# Shaping a minibinder against yeast HUB1

How can a small protein hold a surface that mixes nonpolar side chains, charges and exposed backbone? This site on the ubiquitin-like modifier HUB1 of Saccharomyces cerevisiae posed that problem. A helix presented leucine and valine beside lysine and aspartate, then ran into a glycine-containing loop. Covering nonpolar groups generally helps association, whereas burying polar ones is costly unless they find new partners.

Target sequence: MIEVVVNDRLGKKVRVKCLAEDSVGDFKKVLSLQIGTQPNKIVLQKGGSVLKDHISLEDYEVHDQTNLELYYL

Starting minibinder, 83 residues: SPEEDERKKEEYKQLIAAIAKKMEPSDPSFQAAPRLYQAILGGIELEELERRLAEFIRRALERARARGDEEFARILERARGQV

Backbone model:
């Protein structure tokens, strides 16, 4: 179990508990529950690179307390 | 107690998230998950939450069984027992 920090363009932080082996797509489903949107309405980036849904968080080297950037489509 | 209620609500948020990860976003059952999650954040009473959550799980289980998704059905059966 890890906690990932998601930052939006307004400076709001959302903390999401997940498993490192979760896909980005599954992570986006959980994030969407917390922020009240749909997974297909958002994009996540790490270090300016867009994260693809089918790749796992651990493959993107997302760890506990890693920061990700949230953008709305 | 209020502390026990908040602890259960936190557990239910995690349960909803675990179920939602196994669903397609286009599934009608998936669309109910954000409503439940947001209701928890909005201060829903525990008894009402448990009632809605049981119904959500029941419907998801029916659909999983109808399509032969035995792994998801087992997950939902376990989740049903936690509510």
């Amino acid at each position: 179990m890890i906690e990932v920090v998601v930052n939006d363009r307004l400076g709001k932080k959302v903390r999401v508990k997940c498993l490192a082996e979760d896909s980005v797509g599954d992570f986006k489903k959980v994030l969407s529950l917390q922020i009240g949107t749909q997974p297909n309405k958002i994009v996540l980036q790490k270090g300016g690179s867009v994260l693809k849904d089918h790749i796992s968080l651990e493959d993107y080297e997302v760890h506990d307390q890693t920061n990700l950037e949230l953008y709305y489509l | 107690s209020p502390e026990e209620d908040e602890r259960k609500k936190e557990e239910y948020k995690q349960l909803i998230a675990a179920i939602a990860k196994k669903m397609e976003p286009s599934d009608p059952s998936f669309q109910a998950a954000p409503r439940l999650y947001q209701a928890i954040l909005g201060g829903i009473e525990l008894e009402e939450l448990e009632r809605r959550l049981a119904e959500f799980i029941r419907r998801a289980l029916e659909r999983a069984r109808a399509r032969g998704d035995e792994e998801f059905a087992r997950i939902l059966e376990r989740a049903r027992g936690q509510v």

All structures and outcomes here were computed rather than measured, so every statement about binding is a prediction.

In the starting model, the binder's first helix placed I16 and A20 against target L33, and K21 in a salt bridge with target D22. M23 and P25, in the binder's loop, met target K29. Its second helix laid F30, P34, Y37 and Q38 along the target stretch from K29 to P39. Each new design was made from, and compared with, the best so far, called the working design.

## Design 1: I16W/P25Y/P34W

I16W/P25Y/P34W was predicted to disfavor complex formation strongly. Binder I16 and P34 had rested on target L33, and P25 on target K29 and P39. No reliable arrangement emerged with the large aromatic side chains, which may have crowded the interface.

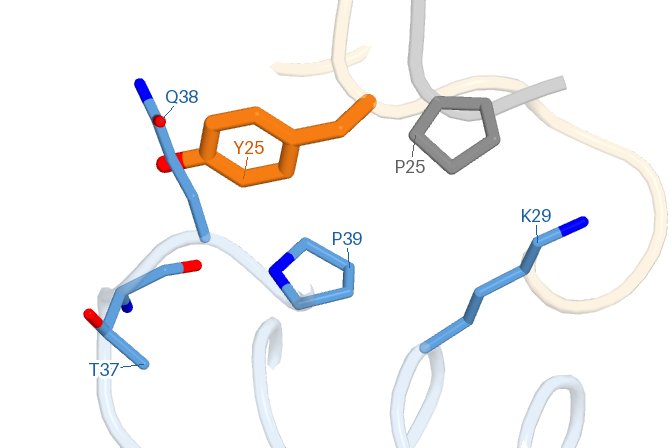
P25Y near target K29, T37, Q38 and P39, with the old side chain gray, the new one orange and target residues blue. The close-ups each come from a single predicted structure, whose polar contacts are dashed; the text counts only contacts that most of the models share.

## Design 2: M23E/Q38M

With M23E/Q38M, the complex was expected to be less stable. Binder M23 had hydrogen-bonded to target K29 through its backbone, and binder Q38 to the backbone of target L33 and Q34. Methionine cannot donate those glutamine bonds, but the new model was too uncertain to establish a cause.

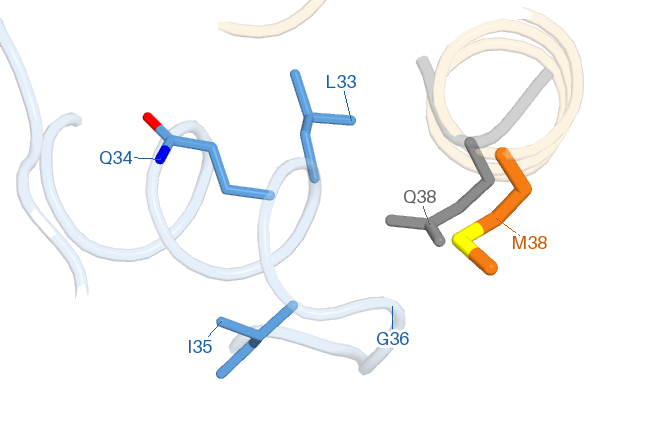
Q38M near target L33, Q34, I35 and G36.

## Design 3: M23Q/Y37M/Q38Y

Grafting M23Q/Y37M/Q38Y onto the working design greatly loosened its predicted grip. Besides altering the loop, this removed the ring lying on target L33 and Q34 and the amide bonded to their backbone. The binder could not be placed reliably, and the starting sequence stayed.

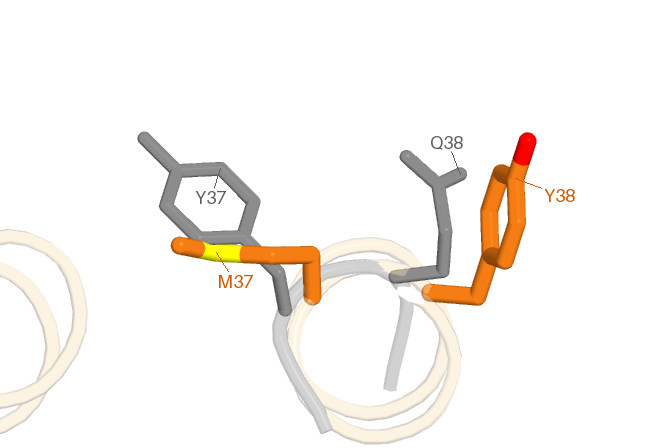
Q38Y and Y37M, with the old binder laid onto the new pose and no target residue near enough to draw.

## Design 4: P34I/Q38L

Introducing P34I/Q38L greatly raised predicted binding. Binder I34 kept proline's contact with target L33 and also reached G36. Binder L38 still covered target G36 but gave up the backbone hydrogen bonds. Glycine leaves room for close packing, so nonpolar coverage may have outweighed that loss. Both replacements entered the working design.

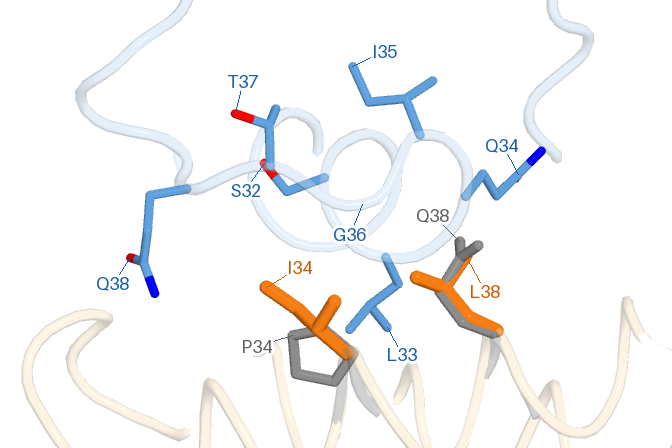
P34I and Q38L along target residues S32 to Q38.

## Design 5: A20K/Q31Y

A20K/Q31Y was modelled as a strongly affinity-reducing change. Binder A20 had sat against target L33, while Q31 only grazed target Q38. A long, charged lysine may have suited that leucine poorly, though no dependable structure resulted.

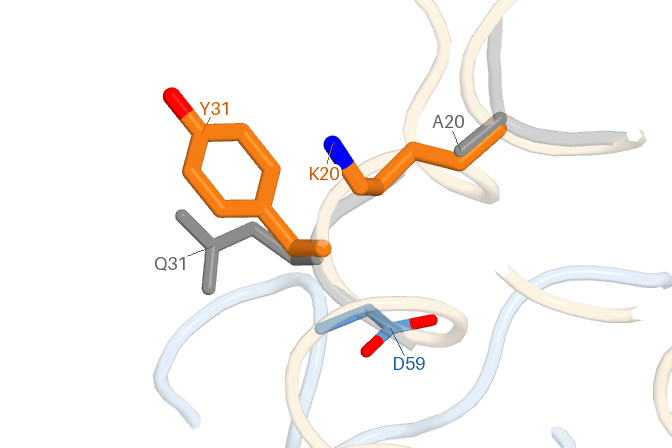
A20K and Q31Y with target D59, the old binder laid onto the new pose.

## Design 6: K21R/Y37N

K21R/Y37N was computed to disfavor complex formation heavily. Binder R21 preserved the salt bridge to target D22 but no longer packed on D26. Binder N37 hydrogen-bonded to the backbone of target L33 but lost Q34, and binder I34 left target L33 as F30 reached it. Losing the broad tyrosine ring was a plausible cost.

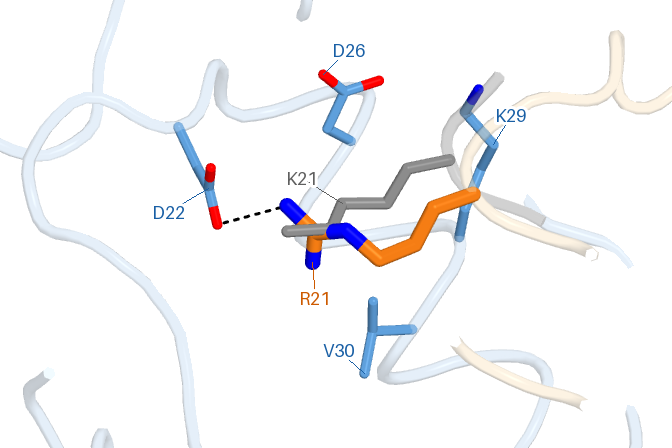
K21R near target D22, D26, K29 and V30.

## Design 7: K21W/M23W

Once the binder acquired K21W/M23W, the complex was predicted to be far less stable. Binder K21 had paired its charge with target D22 and laid its chain over D26 and V30. Tryptophan cannot supply that charge, which may partly explain why no convincing pose appeared.

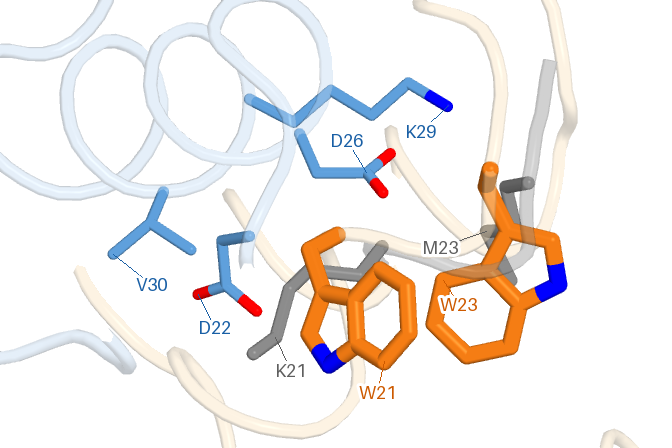
K21W and M23W with target D22, D26, K29 and V30.

## Design 8: K21Y/P25Y/Q31T

Adding K21Y/P25Y/Q31T to the working design sharply weakened its modelled grip. The partner for target D22 was again removed, along with the proline that fitted against target K29 and P39. The resulting placement was uncertain, and no replacement could be blamed alone.

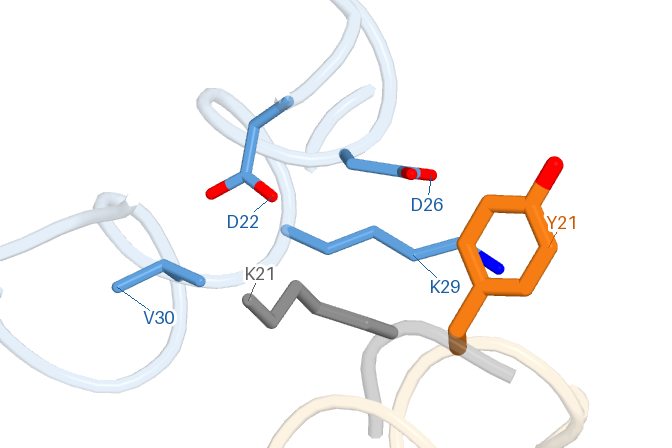
K21Y with target D22, D26, K29 and V30.

## Design 9: M23Y/F30E/L38Q

Introducing M23Y/F30E/L38Q greatly lowered predicted binding, leaving no trustworthy pose. Binder F30 had packed against target K29 and P39, where a carboxylate probably substituted poorly for a ring. The loop replacement and the return of glutamine beside target G36 could also have contributed.

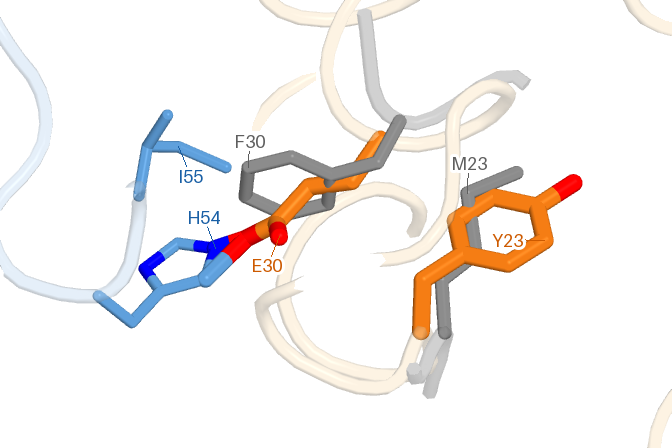
F30E and M23Y with target H54 and I55, the old binder laid onto the new pose.

## Design 10: P25E/I34R

The P25E/I34R variant had much lower computed affinity. Binder E25 hydrogen-bonded to target N40, R34 to the backbone of target G36, and E10 gained a salt bridge to target K17. However, binder positions 25 and 30 lost target K29, and L38 lost target G36. The polar gains apparently did not repay the lost packing.

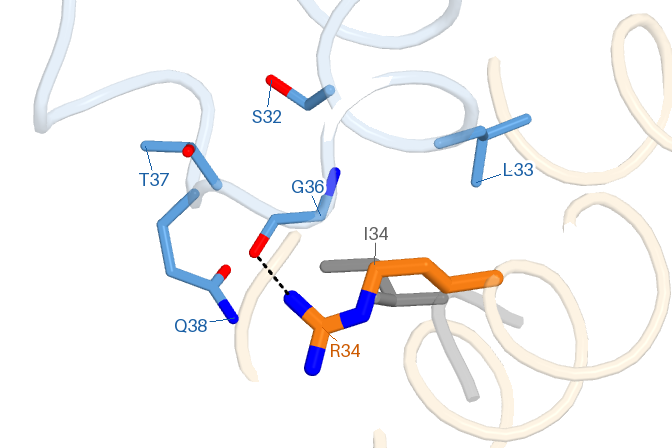
I34R near target S32, L33, G36, T37 and Q38.

## Design 11: P25W/I34Y

P25W/I34Y was predicted to work strongly against complex formation. Binder W25 extended to target K28 and N40, and Y34 hydrogen-bonded to the backbone of target G36. Meanwhile, binder A20 and L38 lost target L33 and G36, respectively. The larger rings may have made their own contacts by displacing others.

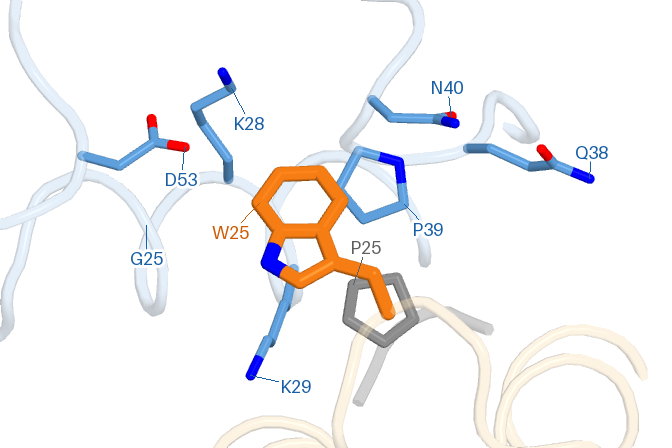
P25W among target residues including K28, K29, P39 and N40.

## Design 12: Q14I/I34M/L38Q

With Q14I/I34M/L38Q, the complex was expected to be more stable. Binder M34 kept target L33 and G36 and reached on to T37 and Q38, suggesting that a flexible, unbranched chain followed this loop well. Binder Q38 recovered its bonds to the backbone of target L33 and Q34, while I14 made no persistent contact. All three replacements were carried forward.

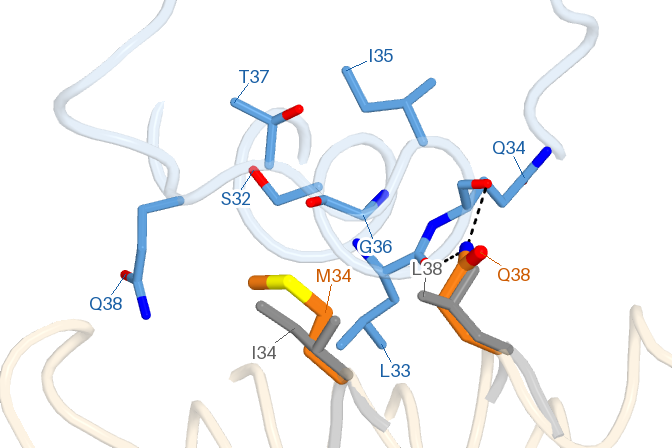
I34M and L38Q along target residues S32 to Q38.

## Design 13: M34R/Y37F

Grafting M34R/Y37F onto the working design left its predicted grip about the same. Binder F37 still covered target L33 and Q34, suggesting that the tyrosine hydroxyl was dispensable. Binder R34 covered less of the loop but bonded to the backbone of target T37. Elsewhere, binder E10 paired with target K17 and binder Q38 lost target G36. Gains and losses perhaps balanced, and neither replacement was kept.

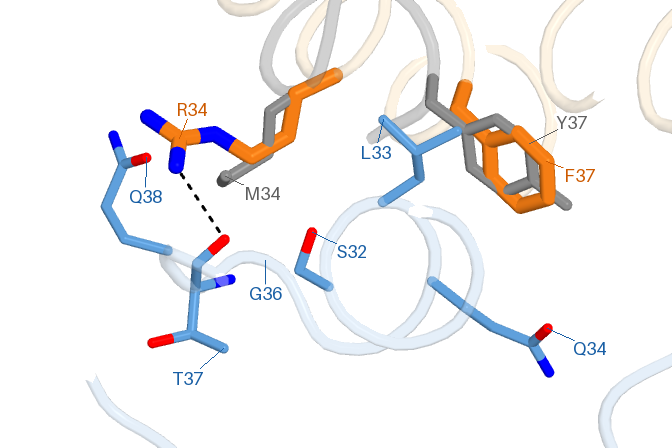
M34R and Y37F near target L33, Q34, G36 and T37.

## Design 14: M23Y/Y37I

Introducing M23Y/Y37I lowered modelled binding substantially. Binder Y23 retained the backbone bond to target K29, but I37 held target L33 without reaching Q34. Binder K21 also lost its salt bridge to target D22, and A17 left target V30, hinting that the first helix had shifted.

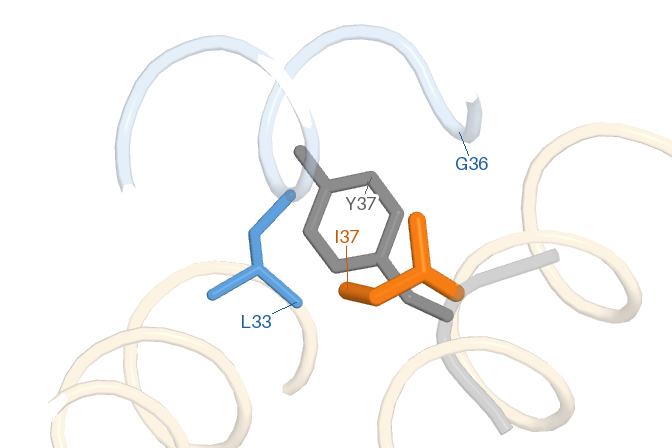
Y37I with target L33 and G36, the old binder laid onto the new pose.

## Design 15: K21R/Q31M/Q38R

K21R/Q31M/Q38R was predicted to enhance affinity slightly. Binder R21 reproduced lysine's contacts, and M31 exchanged a hydrogen bond to target Q38 for packing. Binder R38 bonded to the backbone of target Q34 and I35 instead of L33 and Q34, and lay against I35 and G36. Arginine's reach and donor groups plausibly suited those carbonyls. The set joined the working design, with the small gain attributable only to the combination.

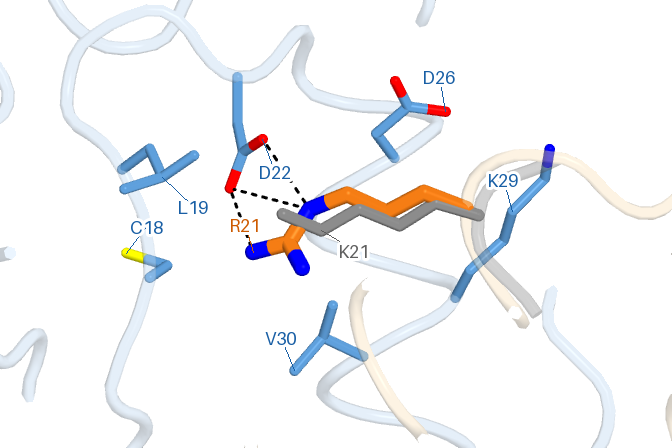
K21R near target residues including D22, D26, K29 and V30.

## Design 16: A17V/A20Q/R21D

A17V/A20Q/R21D was expected to disfavor complex formation severely. The binder's alanines had fitted against target V30 and L33, and its arginine had paired with target D22. Crowding and repulsion from target D22 and D26 were both plausible, but no reliable structure distinguished them.

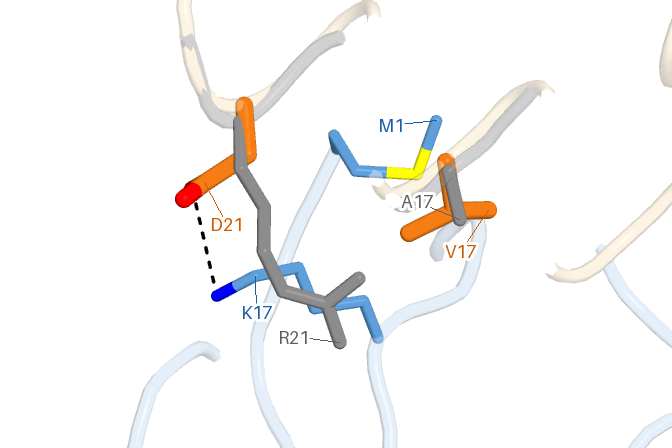
R21D and A17V with target M1 and K17, the old binder laid onto the new pose.

## Design 17: F30Y/M34Q/Y37W

With F30Y/M34Q/Y37W, the modelled complex was far less stable. Binder Y30 and Q34 added hydrogen bonds to the target backbone but packed less broadly, while W37 kept target L33 and Q34. Binder A17 lost target V30, and R38 lost its bond to target Q34 and its contact with G36. Trading packing for polar bonds again seemed unprofitable.

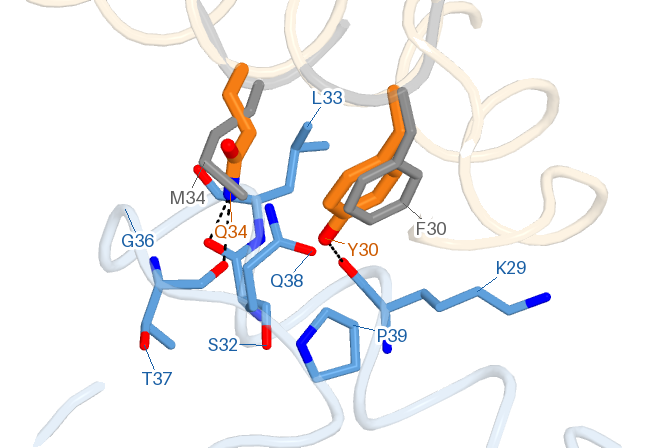
F30Y and M34Q near target K29, S32, L33, T37 and P39.

## The resulting binder

Design 15 was the best overall, with far better predicted binding than the start and a confidently modelled interface. It carried Q14I/K21R/Q31M/P34M/Q38R.

Final sequence: SPEEDERKKEEYKILIAAIARKMEPSDPSFMAAMRLYRAILGGIELEELERRLAEFIRRALERARARGDEEFARILERARGQV

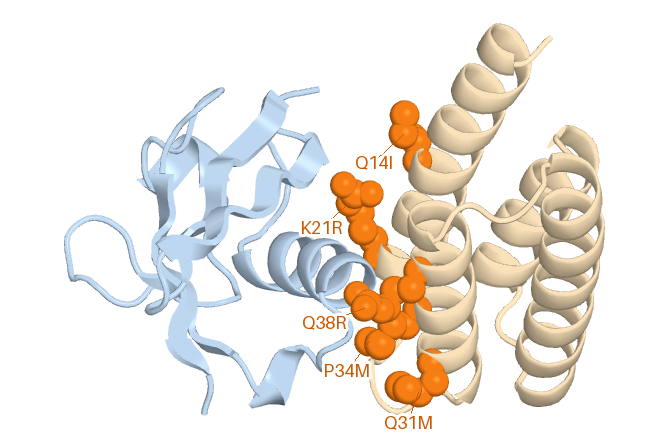
The whole final complex, with the target pale blue, the binder pale orange and side chains that differ from the start as orange spheres.

## What HUB1 asked of a binder

The predictions favored nonpolar packing around target L33 and the following loop, flanked by polar anchors. At one end, binder position 21 suited lysine or arginine, pairing with target D22. At the other, binder position 38 suited glutamine or arginine, donating to the target backbone, although leucine also appeared in an improved design.

Between them, the favored binder had alanines at 17 and 20, proline at 25, phenylalanine at 30, methionine at 34 and a tyrosine or phenylalanine ring at 37. Position 23 contributed through its backbone, and arginine at 34 was tolerated in only one of its two settings. Because replacements came in groups, these preferences remained inferences.

The predictions argued against removing the positive charge at binder position 21, enlarging 20 or 25, dropping the ring at 37, and gaining hydrogen bonds at the expense of broad packing.